The starting design was a helical minibinder of 82 residues, modelled with its first two helices lying against a TIGR00725 family protein. Every structure and binding outcome described here came from computation rather than experiment.

Target sequence: MQIGVIGAARASEEEYRRAVKVGELIARAGAVLICGGLEGVMEAASLGAKRAGGRRVGIIPGYEKRDANPYVDIVIATGMGHARNAIVAASSDALIAIGGEMGTLSEIAFALKLGKKVVGLETWDIPGVIRVKTPEEAVKIAIS

Starting binder sequence: SVPRARREFEQLRNVMGVARDLLNEDIEKGKVGSEQFADIVELARVILKQMRKRAEMLKGDKEVEETVKEAEELVKYFESLQ

Backbone model:
Amino acid sequence: MQIGVIGAARASEEEYRRAVKVGELIARAGAVLICGGLEGVMEAASLGAKRAGGRRVGIIPGYEKRDANPYVDIVIATGMGHARNAIVAASSDALIAIGGEMGTLSEIAFALKLGKKVVGLETWDIPGVIRVKTPEEAVKIAIS
Amino acid sequence: SVPRARREFEQLRNVMGVARDLLNEDIEKGKVGSEQFADIVELARVILKQMRKRAEMLKGDKEVEETVKEAEELVKYFESLQ
Repeated sequence: MQIGVIGAARASEEEYRRAVKVGELIARAGAVLICGGLEGVMEAASLGAKRAGGRRVGIIPGYEKRDANPYVDIVIATGMGHARNAIVAASSDALIAIGGEMGTLSEIAFALKLGKKVVGLETWDIPGVIRVKTPEEAVKIAIS
Repeated sequence: SVPRARREFEQLRNVMGVARDLLNEDIEKGKVGSEQFADIVELARVILKQMRKRAEMLKGDKEVEETVKEAEELVKYFESLQ
């Protein structure tokens, strides 16, 4: 099972802590973490999943594997720039969106179009997004 | 700040373009009545609201004003199909 985590490249301290917990819980559930492979929420989720011994796939916008955050296990260098967000959504069985940055709206749009389950943890209030208050709720719903 | 509002406005403009493309694809495929179509229309309304907020900080910029008007017409068009 492959769970996508999307969120801001610049995470607040609180967003970072939540994303670490989400990544940890995904790995403990035996699921693979899918993310954009860069900073902020993506890095935090990768760190949490690494600590719990899970697999972490980073799908990055550029050509250079070394641009991925240090906690990604497998790096896929797409060279597709912003369009790589569609690959993140398509590669995920469900997605967890963390925070309300403008970039998360794009990934949510792709996920909704593809009929993917999107769980929101302090993200945009959109009818197609299942809003929750805790990392534990987010992962439980994403896996179910 | 004005510079931040301008950057965020341009990001929102780009995301509105994504929403437009996805909705147009649904129209072409006869999926106007789908839950996914309705969800993306609501997303476009959220994007428009956020664009308007930034436009208030960018008063006097005619390109911004025109872009907001185009986004309003776009959302109105998609709403009319529901």

Along binder helix 1, Q11 and L12 rested on target M102, V15 on target L105 and S106, V18 on target F110, and L22 on target A109 and K113. Binder E25 and D26 formed salt bridges with that same lysine. From helix 2, I40 also met target K113, while L43 lay against target L105, A109 and I126. This helix also followed a target loop, with binder D39 at target G128, binder E42 at target P127, and binder V46 and Q50 at target W124.

## L43A and I47V

The mutant bearing L43A and I47V was predicted to stick to the target far worse than the starting design, which remained the baseline. On binder helix 2, L43 had covered target L105, A109 and I126, whereas I47 only grazed target L105. The mutant could not be placed reliably. Lost hydrophobic bulk at position 43 was the likelier cause, although the substitutions were not separated.

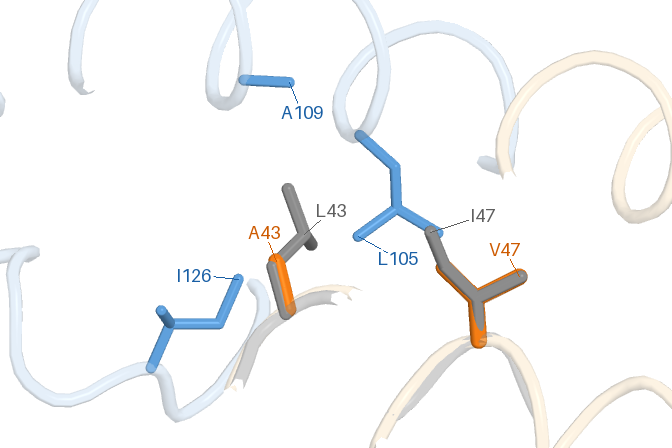
L43A and I47V laid onto the earlier pose near target L105, A109 and I126, with old side chains gray, new ones orange and target residues blue. Each close-up shows one of several predicted models, with close polar atoms joined by dashes; the text counts only contacts that most of the models share.

## D39N and I40L

With D39N and I40L, the binder was expected to bind more avidly than the baseline. On helix 2, position 39 shed its charge and moved its contact from target G128 to L112, while position 40 kept target K113 and added A109. Better packing against the target helix may have explained the gain, though neither substitution could be credited alone. Both were carried forward.

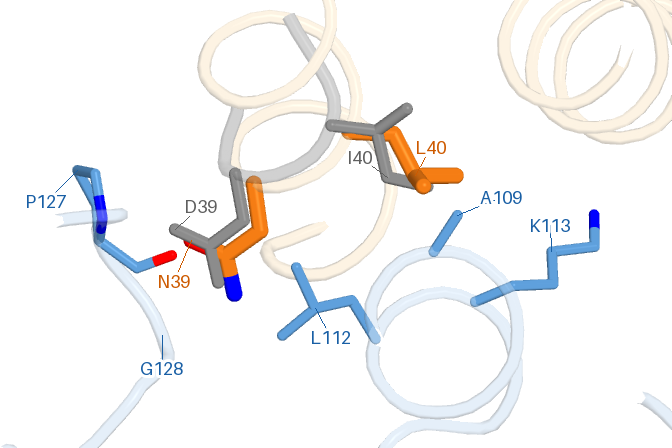
D39N and I40L beside target A109, L112, K113, P127 and G128.

## D26Y

Swapping in D26Y left a much weaker predicted binder than the baseline. The helix 1 aspartate had leaned on target K113 and paired with its charge, but the tyrosine mutant gave no dependable pose. The ring may have fitted too poorly to repay the loss of the salt bridge.

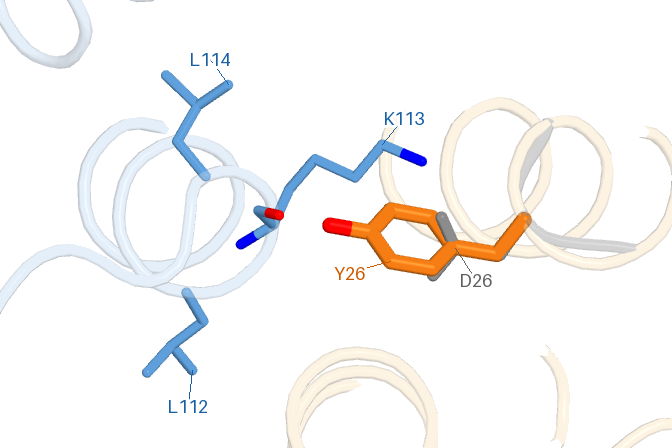
D26Y laid onto the earlier pose near target L112, K113 and L114.

## L40K

The computed outcome for L40K, relative to the baseline, was a large loss. Binder L40 had sat against target A109 and K113, and no convincing complex emerged with lysine. A positive charge was probably ill suited to a small hydrophobic patch beside another lysine.

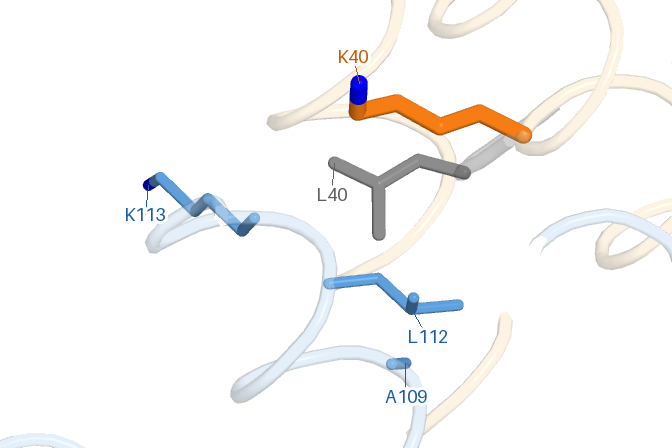
L40K beside target A109, L112 and K113.

## Q11E and E42K

The mutant carrying Q11E and E42K was predicted to hold the target less well than the baseline. Binder position 11, on helix 1, still touched target M102, and position 42, on helix 2, still touched target P127. The contacts therefore did not explain the decline, and either change in charge could have contributed.

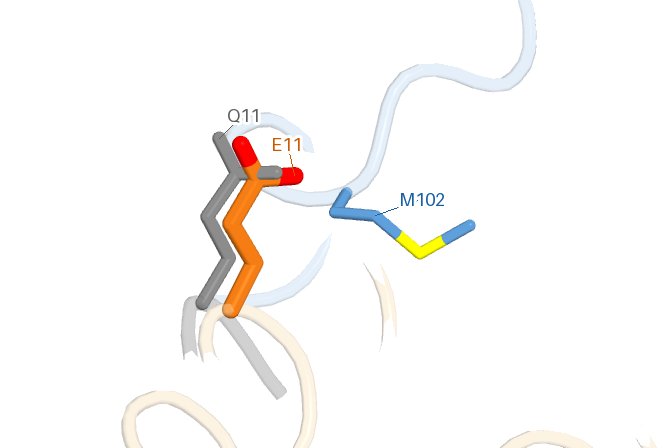
Q11E beside target M102.

## D26E

The D26E mutant was expected to bind far less avidly than the baseline. Binder D26 had formed a salt bridge with target K113, yet lengthening it by one methylene left the binding mode uncertain. Negative charge alone was evidently insufficient, perhaps because the placement of the carboxylate mattered.

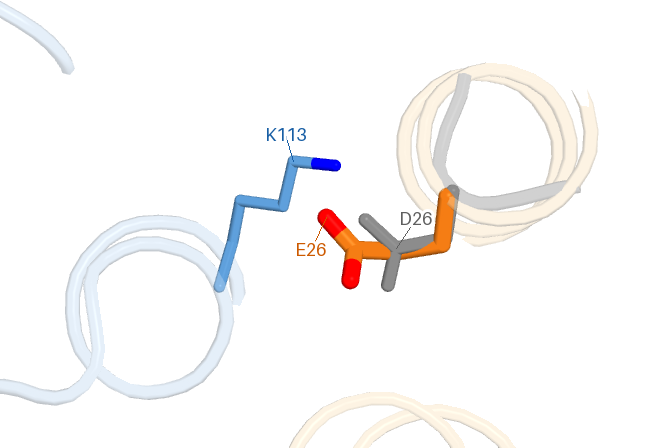
D26E laid onto the earlier pose near target K113.

## L22E

Introducing L22E made the design a far weaker binder than the baseline in the prediction. On helix 1, L22 had nestled against target A109, F110 and K113, with a backbone hydrogen bond to the lysine. The mutant had no reliable placement, plausibly because burying a carboxylate on this largely nonpolar surface was costly.

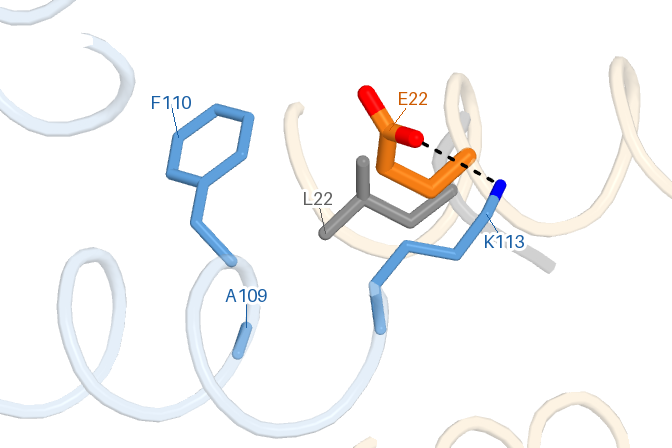
L22E beside target A109, F110 and K113.

## D26L

Against the baseline, the predicted outcome for D26L was a gain. Leucine gave up the salt bridge but stayed against target K113. Elsewhere, binder L40 picked up target L112, and binder L22 lost its backbone hydrogen bond to target K113. Leucine may have suited the lysine's aliphatic stem better than either acid or the bulkier tyrosine. D26L joined the baseline.

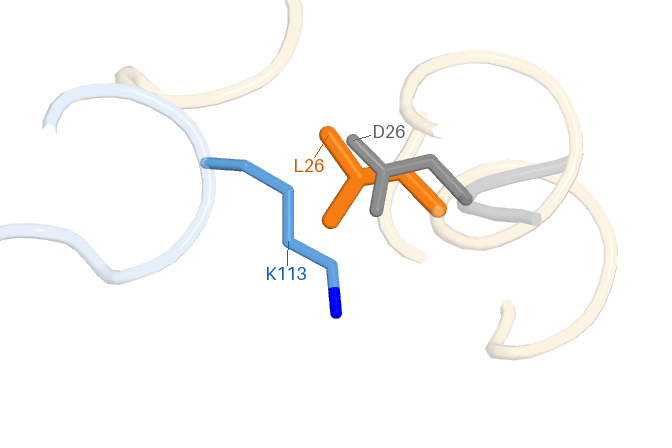
D26L beside target K113.

## V18Y

The binder bearing V18Y was modelled as sticking much worse than the baseline. The compact valine on helix 1 had abutted target F110, whereas the mutant could not be positioned with confidence. There was probably too little room for an aromatic ring.

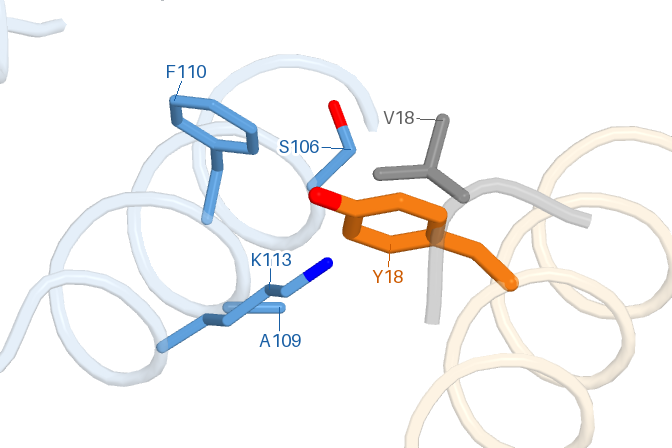
V18Y beside target S106, A109, F110 and K113.

## K29E

With K29E, the binder was expected to bind far more avidly than the baseline. K29, on binder helix 1, had held a positive charge close to target K113, and glutamate formed a salt bridge there instead. Turning repulsion into attraction most likely accounted for the improvement, and the substitution was retained.

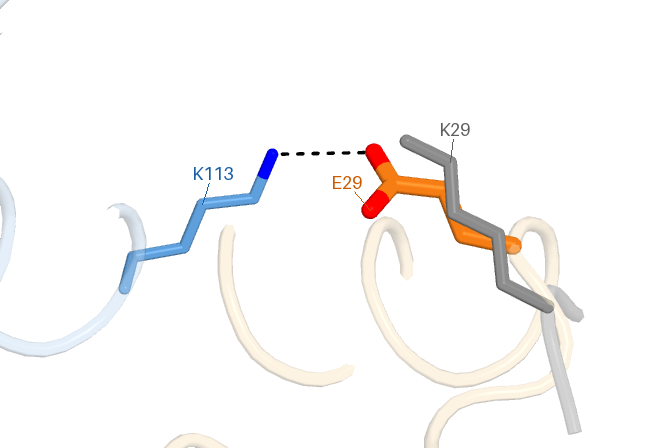
K29E beside target K113.

## Q11N

Swapping in Q11N left a far weaker predicted binder than the new baseline. Binder Q11 had lain against target M102, and the asparagine mutant yielded no trustworthy pose. The shorter amide may have fallen short of the methionine, although this contact hardly explained so large an effect.

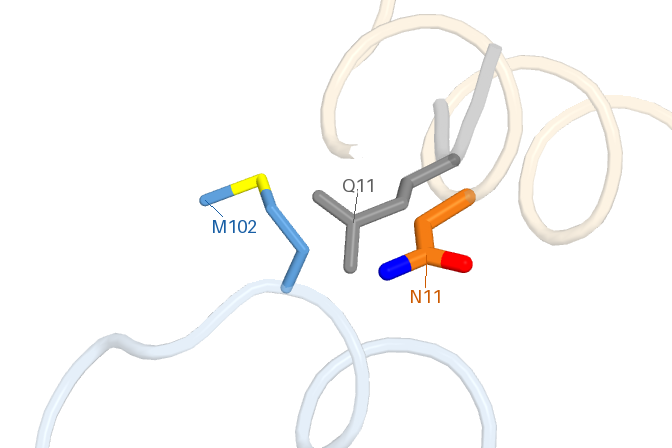
Q11N beside target M102.

## L22D

The modelled result for L22D was a large loss against the baseline. Aspartate kept the leucine's contact with target K113 but not those with A109 and F110, and binder Q36 also parted from target K113. As with glutamate, an acid seemed a poor replacement for hydrophobic cover.

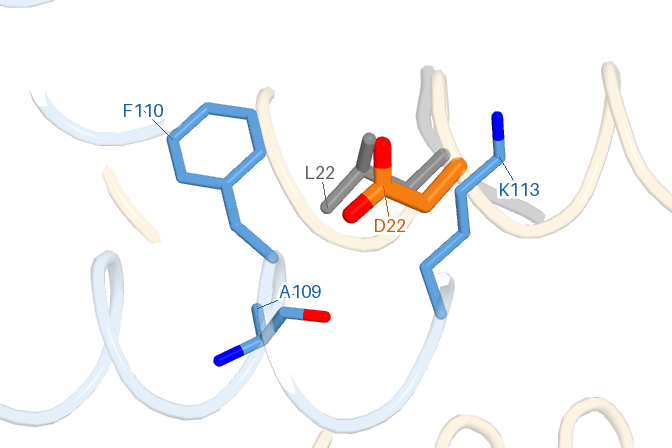
L22D beside target A109, F110 and K113.

## N39M and R54L

The mutant bearing N39M and R54L, both on helix 2, was predicted to stick far worse than the baseline. Methionine kept target L112 and added P127 and G128, while position 54 lost its marginal contact with target M102. Binder Q36 also came away from target K113 and G115. These losses may have outweighed the wider loop contact, but neither substitution could be blamed alone.

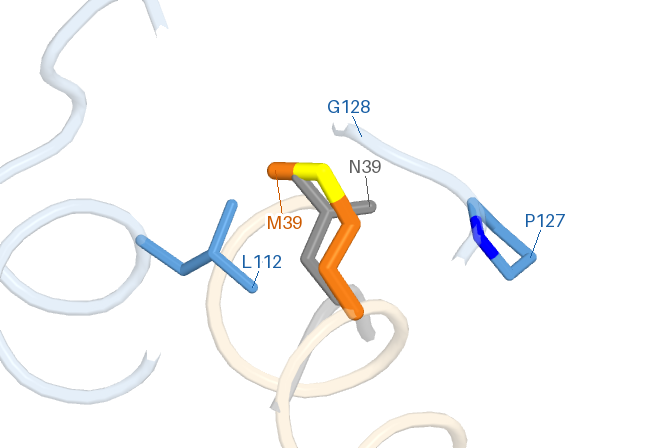
N39M beside target L112, P127 and G128.

## Q50E

The Q50E mutant was expected to bind about as avidly as the baseline. Glutamine and glutamate both rested on target W124, suggesting that their shared shape mattered more than charge at this helix 2 position. The baseline kept Q50.

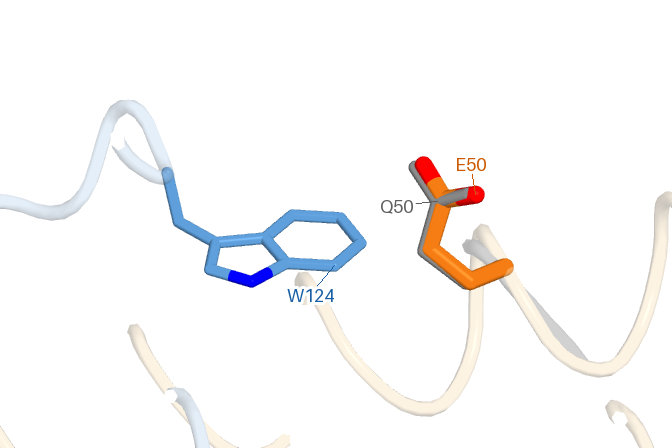
Q50E beside target W124.

## L43R

Introducing L43R gave a much weaker computed binder than the baseline. Binder L43 had contacted target A109 and I126, and no credible arrangement was found with arginine. A long, charged side chain was probably incompatible with that hydrophobic site.

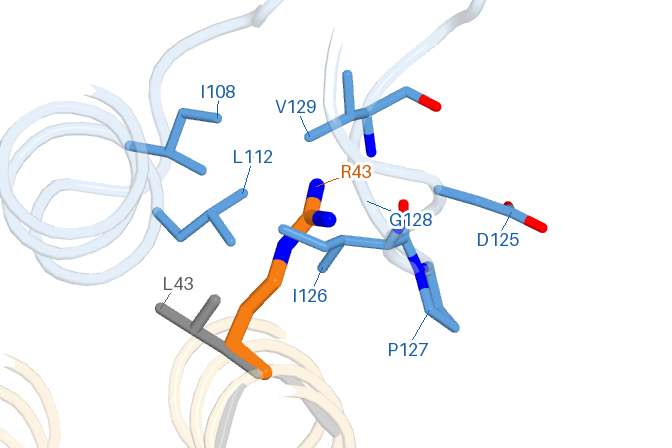
L43R laid onto the earlier pose near target I108, L112 and D125 through V129.

## V18Y and L22W

The predicted outcome for V18Y with L22W was a large loss relative to the baseline. Tryptophan preserved the leucine's contacts with target A109, F110 and K113, but binder position 18 left target F110 and found no lasting partner. Binder V15 lost target L105, and binder E25 and L26 lost their packing against target K113. In exchange, binder Q36 hydrogen-bonded to the backbone of target K113, and binder L43 reached target L105. The added bulk may have displaced helix 1. Since V18Y alone had already fared badly, the effect of L22W remained unresolved.

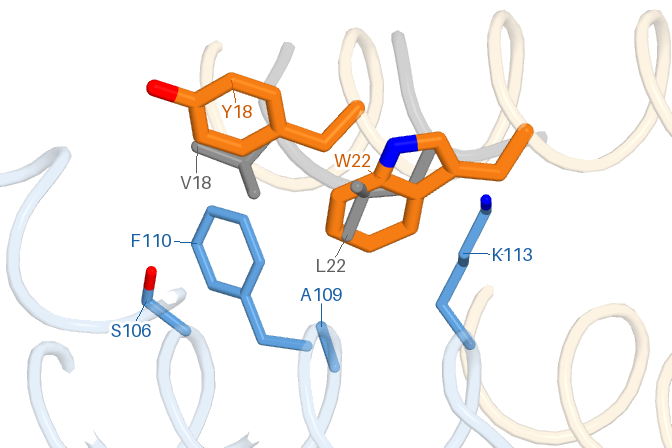
V18Y and L22W beside target S106, A109, F110 and K113.

## The resulting design

The best design of the series carried D26L, K29E, D39N and I40L. It had a confidently modelled interface and was predicted to bind far better than the start.

Final binder sequence: SVPRARREFEQLRNVMGVARDLLNELIEEGKVGSEQFANLVELARVILKQMRKRAEMLKGDKEVEETVKEAEELVKYFESLQ

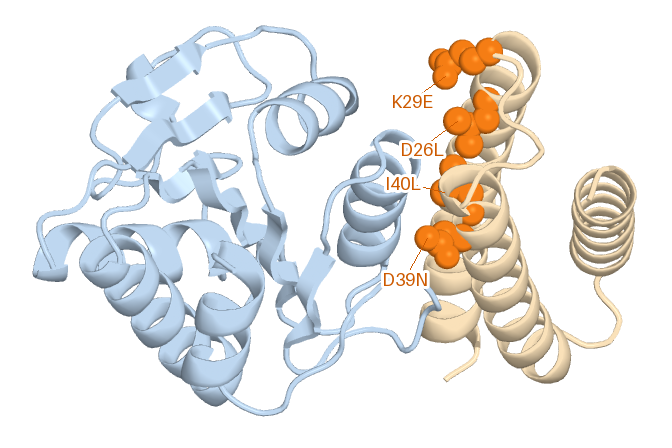
The whole final complex, with the target pale blue, the binder pale orange and side chains differing from the start as orange spheres.

The predictions favored medium-sized aliphatic side chains at the centre of the interface: leucines at binder positions 22, 40 and 43 around target A109, and a compact valine at position 18 against target F110. Around target K113, they favored binder L26 for packing and binder E25 and E29 for salt bridges, with the charge reversal at position 29 giving the clearest gain. At the edges, the preferred design had glutamine at position 11 against target M102 and asparagine at 39 against target L112, the latter never tested in isolation. Position 50 accepted either glutamine or glutamate against target W124.

The predictions disfavored an acid at binder position 22, a positive charge at 29, 40 or 43, tyrosine at 18 or 26, and even the seemingly conservative D26E and Q11N.